The target is a protein containing a 4-vinyl reductase (4VR) domain. Its site combines a partly aromatic helical face, a neighbouring strand edge and several loops, and the binder is a helical miniprotein of 93 residues. Every structure, gain, loss and tie described here is calculated, not measured.

Target: MVFEKELKDLMKKGSSGKVSIKTYRMVTHGLQEISVGYSSALYFAGKKIAKNILADQIKGNDLKSIIKSLNSFFKKEGLGTLSIKEMTEKTATIILKNSASSSGMTPVGKPVCFFESGLMSGVLEVKTKKKVIVNEVLCGGLGDKIDEFLVKFE

Starting binder: GNVFEELATIFPDEDDLKDVLEFVKYQQTIMFMRAHKQGDYKLAQEYLEVLLSKEEAKELLEESKKNDDPQEIERKVEETLSEAIDDFLKEIQ

Predicted starting complex, target first:
């Protein structure tokens, strides 16, 4: 990864800088305006960044502890608040409250939290050592009141 | 148009491309099932067209309307989308 050293250094320094939700959405929604393929690119970018950079900071050896640790990062960065709605051996349902990507948005007929889906997928793959896919099933972009993600393990 | 050429351009690594296409398969299946349950068949067909031709998407949609079992509809949709992905990956080898 071309940016791996830069992003690792940035994560260690504990940046004091902040950007607004407006700016964050200009980037994340703006990429999705290019084409449907860029929504998938956001997912993969999130997954790749999580696997190579973010997962190093995430603690836990079971789903509950991993999501608790990831939630601390999400809250610190203003991405929203994660919790587990339900879990089985092969799946889980995760809620994101006050999503930076979708909270309060005008519905646009599709989910929009692809970067966040990718982050969850990448962290969980590293921590569980299983193949993990995360798809958003409820979203502010669809007109839903809350964001909900379906997690599939292998 | 479908997304295959665009994603193959963005993701030249075959393993990465496989991972992204599997993600897209599940995403479109979830959205299809949501639209189908709402009776929005135009939208349901549009979700399938991301990975299928208009003709293939219409055929699968019409077949799904004859089935009362949502789990079987979902299984058939996932299977059909998986076949489209496999066919594409075979073509570029």
């Amino acid at each position: 990864m071309v940016f791996e050293k830069e992003l690792k250094d940035l994560m260690k320094k504990g940046s004091s800088g902040k950007v607004s939700i407006k700016t964050y959405r200009m980037v994340t929604h703006g990429l999705q305006e290019i084409s449907v393929g860029y929504s998938s690119a956001l997912y993969f970018a999130g997954k790749k960044i999580a696997k190579n950079i973010l997962a190093d900071q995430i603690k836990g050896n079971d789903l509950k502890s991993i999501i608790k640790s990831l939630n601390s990062f999400f809250k610190k960065e203003g991405l929203g608040t994660l919790s587990i709605k339900e879990m089985t051996e092969k799946t889980a349902t995760i809620i994101l409250k006050n999503s930076a990507s979708s909270s309060g948005m005008t519905p646009v007929g599709k989910p929009v939290c692809f970067f966040e889906s990718g982050l969850m997928s990448g962290v969980l793959e590293v921590k569980t050592k299983k193949k993990v896919i995360v798809n958003e099933v409820l979203c502010g972009g669809l007109g839903d009141k809350i964001d909900e993600f379906l997690v599939k393990f292998e | 148009g479908n997304v295959f050429e665009e994603l193959a351009t963005i993701f030249p690594d075959e393993d990465d491309l496989k991972d992204v296409l599997e993600f897209v398969k599940y995403q479109q299946t979830i959205m299809f099932m949501r639209a189908h349950k709402q009776g929005d068949y135009k939208l349901a067909q549009e979700y399938l067209e991301v990975l299928l031709s208009k003709e293939e998407a219409k055929e699968l949609l019409e077949e799904s309307k004859k089935n009362d079992d949502p789990q079987e509809i979902e299984r058939k949709v996932e299977e059909t989308l998986s076949e489209a992905i496999d066919d594409f990956l075979k073509e570029i080898q």

The starting design is the current lead at first, and each variant is built on the current lead and compared with it.

The first variant combines D16M, E22M, R34W and E78W. Binder Asp16 rests on target Phe44, Glu22 and Arg34 form salt bridges with target Lys131 and Asp144, and Glu78 grazes target Lys152. Predicted affinity falls. Trp34 lies against target Leu142, but the salt bridges disappear and Met16 leaves Phe44. Lost charge pairing is a plausible cause.

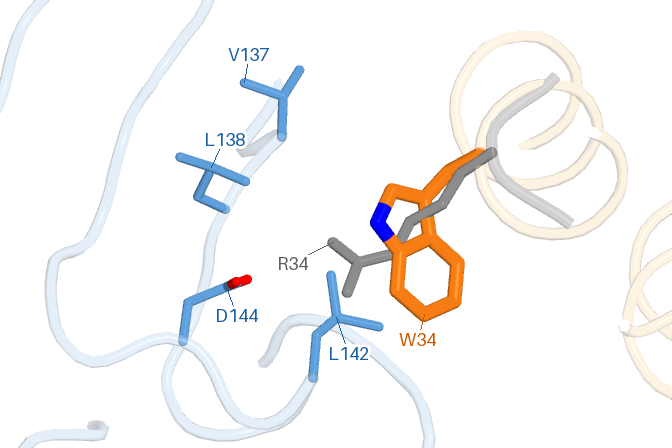
R34W near target Leu142 and Asp144, with the old side chain gray, the new one orange and target residues blue. Each close-up shows one of several predicted models, with close polar atoms joined by dashes; the text counts only contacts that most of the models share.

Next come E6T, D16A, F23W and R34M. Besides the Asp16 and Arg34 contacts, these affect binder Glu6, hydrogen-bonded to target Ser35 and the Gly37 backbone, and Phe23, set against target Tyr43, Phe114 and Asn135. Computed binding goes down sharply. Trp23 reaches more of the target's helix, which apparently cannot offset the polar contacts lost at positions 6, 23 and 34.

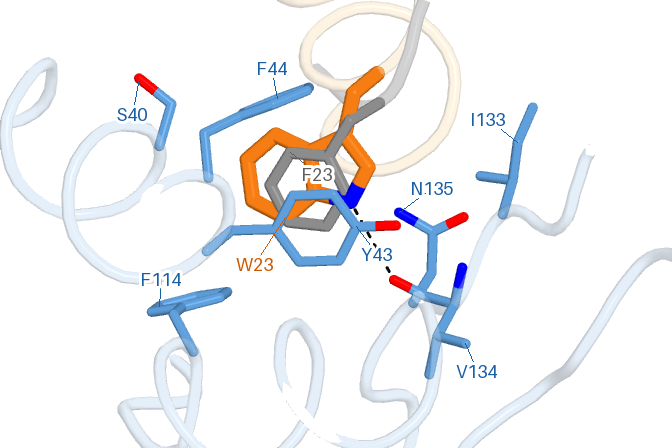
F23W among target Tyr43, Phe44, Phe114 and Val134.

Q27T shortens a binder glutamine that hydrogen-bonds to target Asn135 and the Glu136 backbone. It is expected to hurt. Threonine still reaches Asn135 but not Glu136, and binder Phe23 loses its backbone bond to Asn135, so glutamine's length seems to matter along this strand.

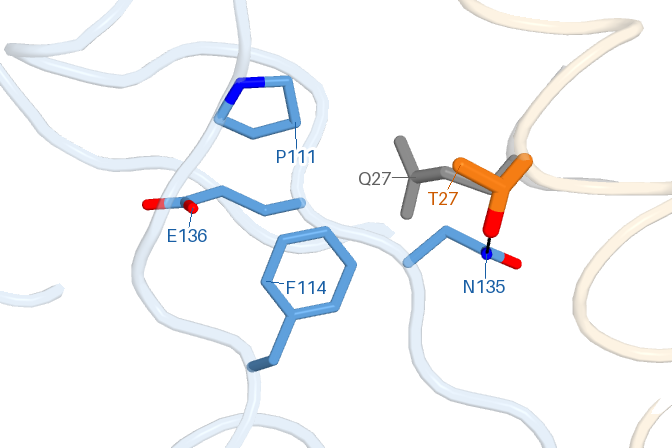
Q27T beside target Asn135 and Glu136.

V20I enlarges a binder valine that touches target Phe44. Predicted affinity holds level. Isoleucine meets target Ser40 and Tyr43 instead, apparently an even trade.

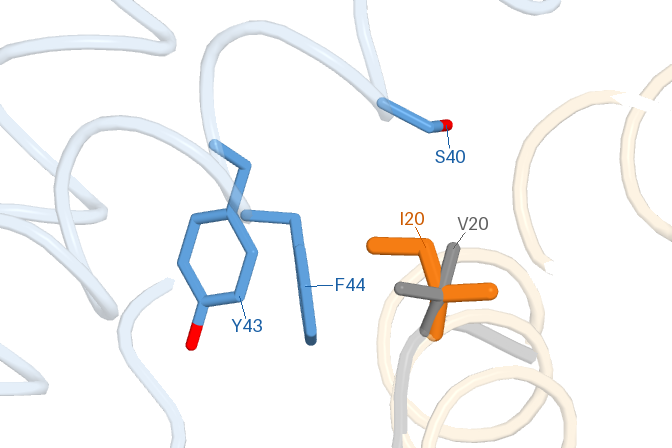
V20I near target Ser40, Tyr43 and Phe44.

I10V, F23V, R34Y and E78R arrive together, changing binder Phe23, Arg34, Glu78 and an isoleucine that skims target Gly37 and Ala41. The variant comes out far behind in the prediction. No reliable binding arrangement emerges, so contacts cannot explain the result.

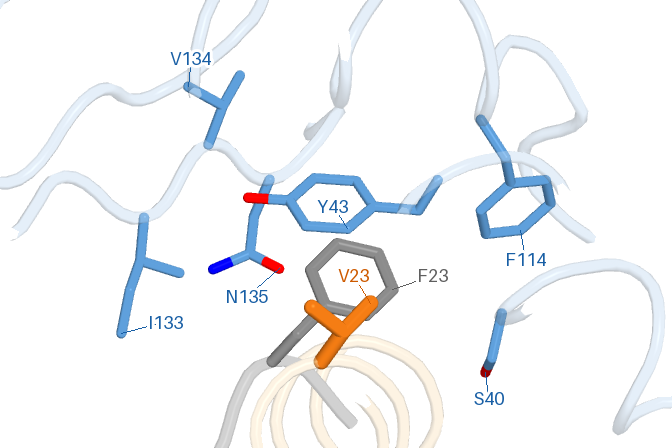
F23V with target Tyr43, Phe114 and Asn135.

D16Q, V20L, F23L and Q27S alter the binder residues facing target Phe44, Tyr43 and Asn135. Predicted affinity is much lower, and again the binder's placement is uncertain. Shortening Gln27 may contribute, as threonine suggests.

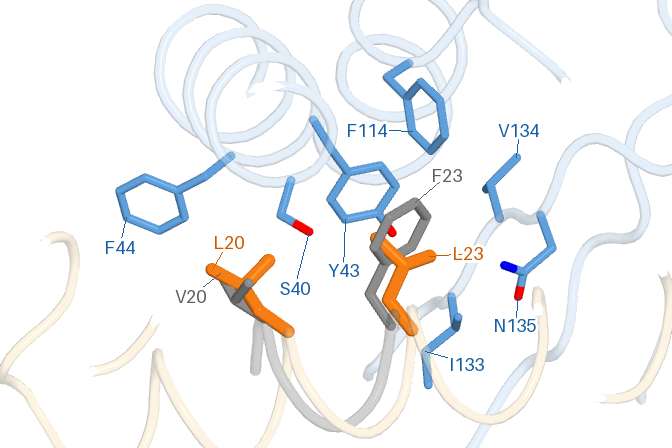
F23L and V20L near target Tyr43, Phe44 and Phe114.

F23V alone removes the binder ring lying against target Tyr43 and Phe114. Computed binding is essentially unchanged. Valine retains Tyr43 and the backbone bond to target Asn135, while binder Ile10 and Phe11 gain contact with the target's helix. The ring seems dispensable, and this substitution by itself does not explain the earlier drop.

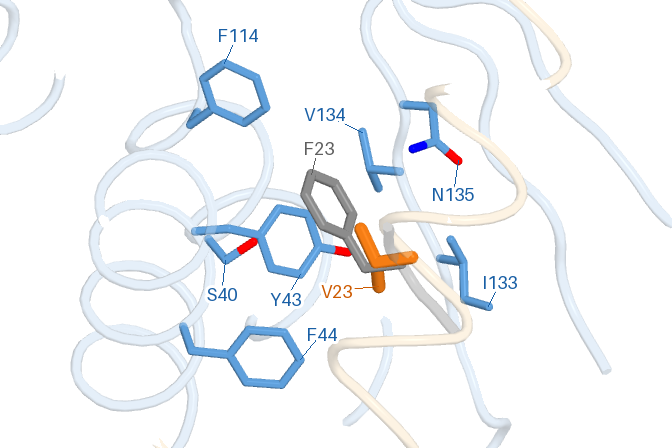
F23V between target Tyr43 and Asn135.

Another variant joins D16Y, V20I, Q27R and R34Y, replacing binder residues that meet target Phe44, the Asn135 strand and Asp144. It is expected to hurt badly. Tyr16 and Ile20 stay on Phe44, but Arg27 trades its hydrogen bonds for contact with target Phe114, and Tyr34 bonds to the target's Leu142 backbone without pairing with Asp144. Those polar losses are the likeliest explanation.

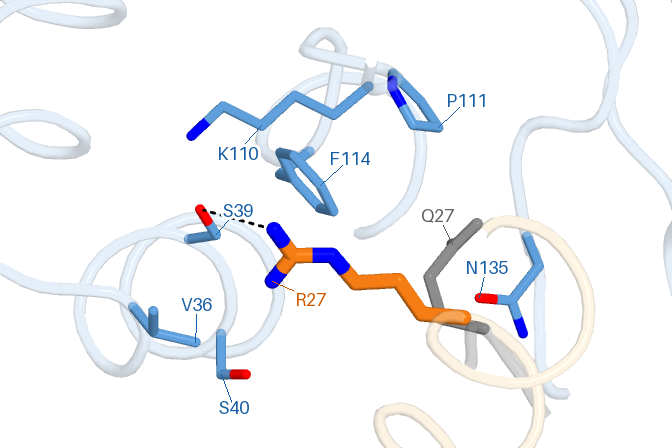
Q27R near target Pro111, Phe114 and Asn135.

F23H puts a polar ring in place of the binder phenylalanine touching target Tyr43, Phe114 and Asn135. Predicted affinity rises, and this becomes the current lead. Histidine keeps the aromatic contacts and the backbone bond, adding hydrogen bonds to target Asn135 and the Val134 backbone. It probably suits this spot because a small ring with nitrogens can serve both the aromatic wall and the polar strand edge.

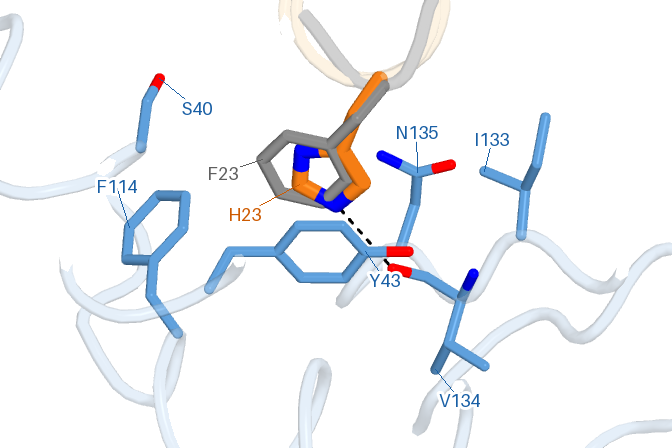
F23H among target Tyr43, Phe114, Val134 and Asn135.

E5A trims a binder glutamate with no lasting hold on the target. The prediction hardly moves, probably because alanine also stays clear.

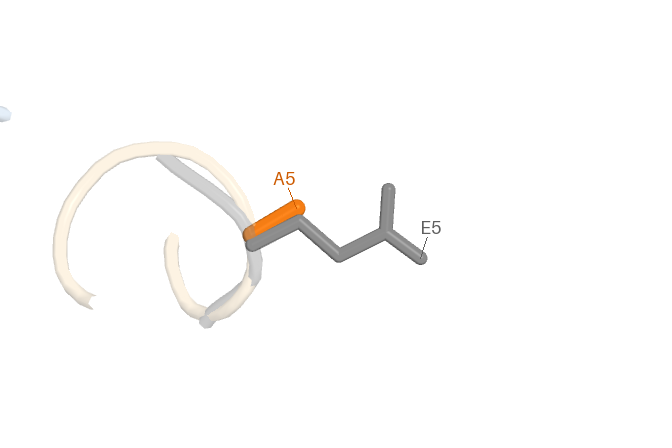
E5A, with no target residue close enough to draw.

K65I replaces a lysine in the binder's fourth helix, off the interface. Predicted affinity stays about the same, consistent with isoleucine finding no target partner either.

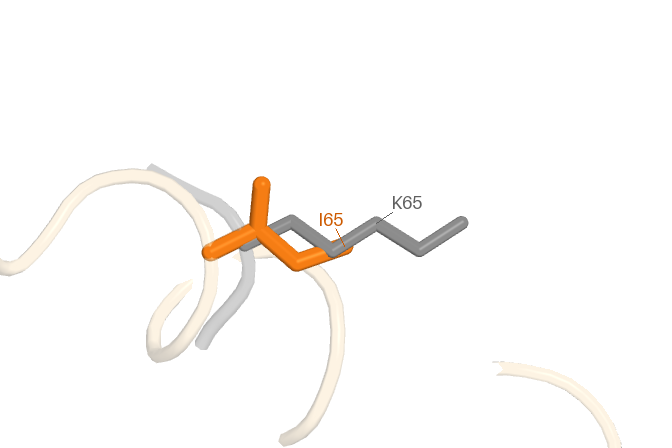
K65I, with no target residue nearby to show.

L7W, F11M, V24T and R34M follow. Binder Leu7 touches target Gly37, Phe11 covers target Ala41 and Phe44, Val24 brushes target Ser40, and Arg34 engages target Leu142 and Asp144. Computed binding goes down steeply. Trp7 and Thr24 add hydrogen bonds, to Gly37 and Ser40 respectively, but Met11 gives up Ala41, Met34 loses Asp144, and binder Glu6 and Ile10 release Gly37. The losses evidently outweigh the gains.

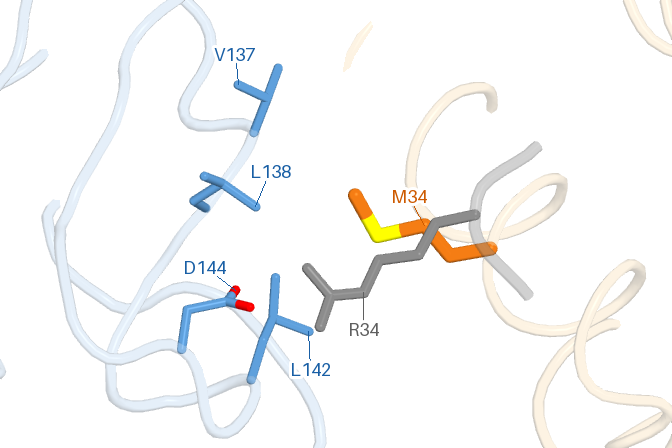
R34M beside target Leu142 and Asp144.

I30W enlarges the binder isoleucine lying on target Asn135 and Val137. It comes out behind in the prediction. Tryptophan keeps only Val137, and binder Arg34 shifts its backbone partner from target Leu142 to Val137. The large ring may fit this strand surface poorly.

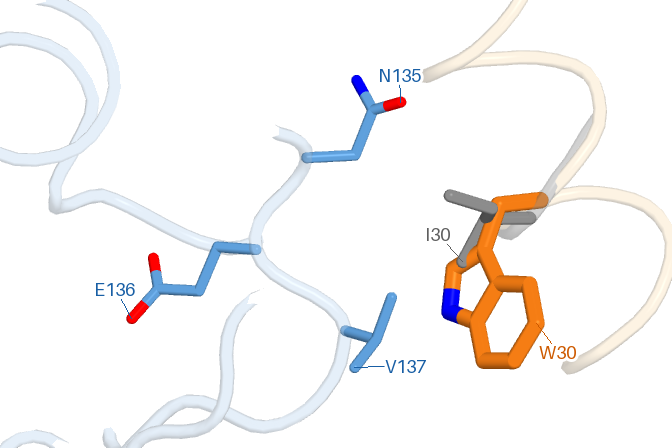
I30W over target Asn135 and Val137.

E6L, L7I, H23F and R34Q change the binder's contacts with target Ser35, Gly37, the Asn135 strand and Asp144. Predicted affinity falls a long way. Leu6 and Ile7 only skim the target, Phe23 gives back histidine's added hydrogen bonds, and Gln34 bonds to the target's Val137 backbone instead of pairing with Asp144. Reversing F23H probably explains part of the decline.

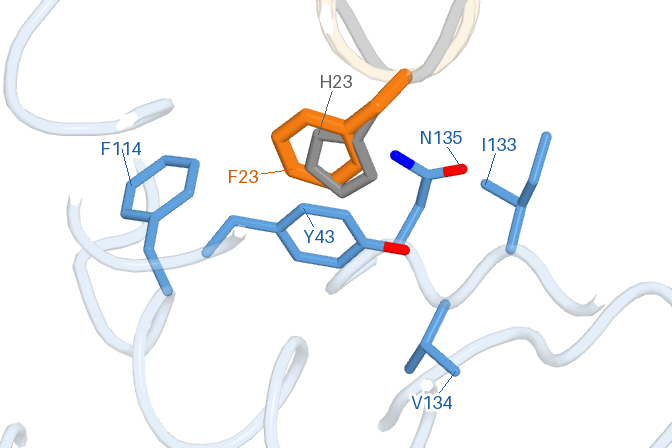
H23F near target Tyr43, Phe114, Val134 and Asn135.

M31V shortens the binder methionine spanning target Pro111 and Leu142. Computed binding is little changed. Valine keeps Pro111, which binder Gln27 now also touches, so reaching Leu142 from here appears optional.

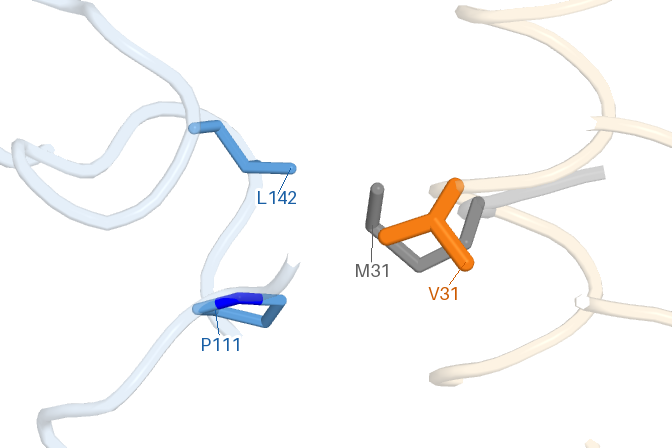
M31V beside target Pro111 and Leu142.

E14R, D19E, V20I and S53P are made together. In the current lead, binder Asp19 pairs with target Lys47 and Val20 touches target Phe44, while Glu14 and Ser53 make no persistent contact. Predicted affinity is higher, and all four are carried forward. Glu19 keeps the salt bridge and also lies against Lys47, despite approaching the like charge of target Glu125. Ile20 stays on Phe44, and Arg14 and Pro53 remain off the target. Glutamate's reach may help, or proline may stiffen its loop, but neither is isolated, and V20I alone was neutral earlier.

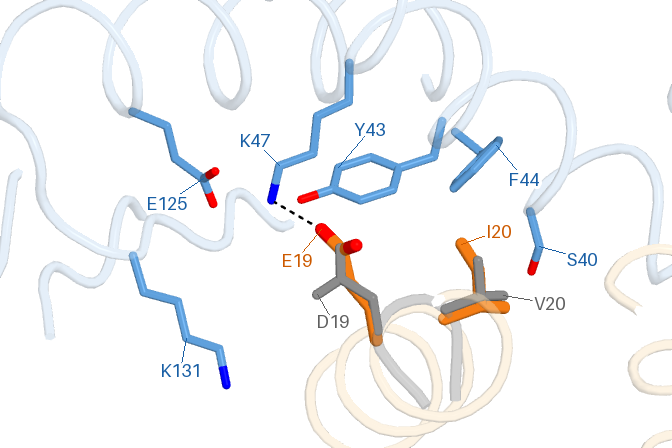
D19E and V20I near target Phe44, Lys47 and Glu125.

That variant is the best overall. It carries E14R, D19E, V20I, F23H and S53P, and has a confidently modelled interface and higher predicted affinity than the start.

Final binder: GNVFEELATIFPDRDDLKEILEHVKYQQTIMFMRAHKQGDYKLAQEYLEVLLPKEEAKELLEESKKNDDPQEIERKVEETLSEAIDDFLKEIQ

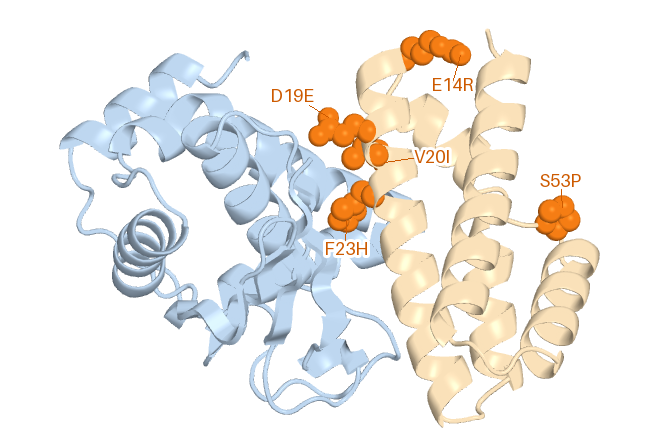
The final complex, with the target pale blue, the binder pale orange and side chains that differ from the start as orange spheres.

The predictions favor a binder whose second helix hydrogen-bonds to the target strand from Val134 to Glu136. The best-supported choices are histidine at binder position 23, glutamine at 27 and isoleucine over tryptophan at 30. Binder Arg34, paired with target Asp144, is worth keeping: every variant replacing it fares worse, although none changes it alone. The same caveat applies to binder Glu6, which bonds to target Ser35 and Gly37.

The favored design also places acids at binder positions 19 and 22, opposite target Lys47 and Lys131, and hydrophobic side chains at 11 and 20, against target Phe44. Binder positions 5, 31 and 65 tolerate the substitutions tried. The predictions argue against shortening Gln27, adding bulk at position 30, or trading hydrogen bonds and salt bridges for hydrophobic contact.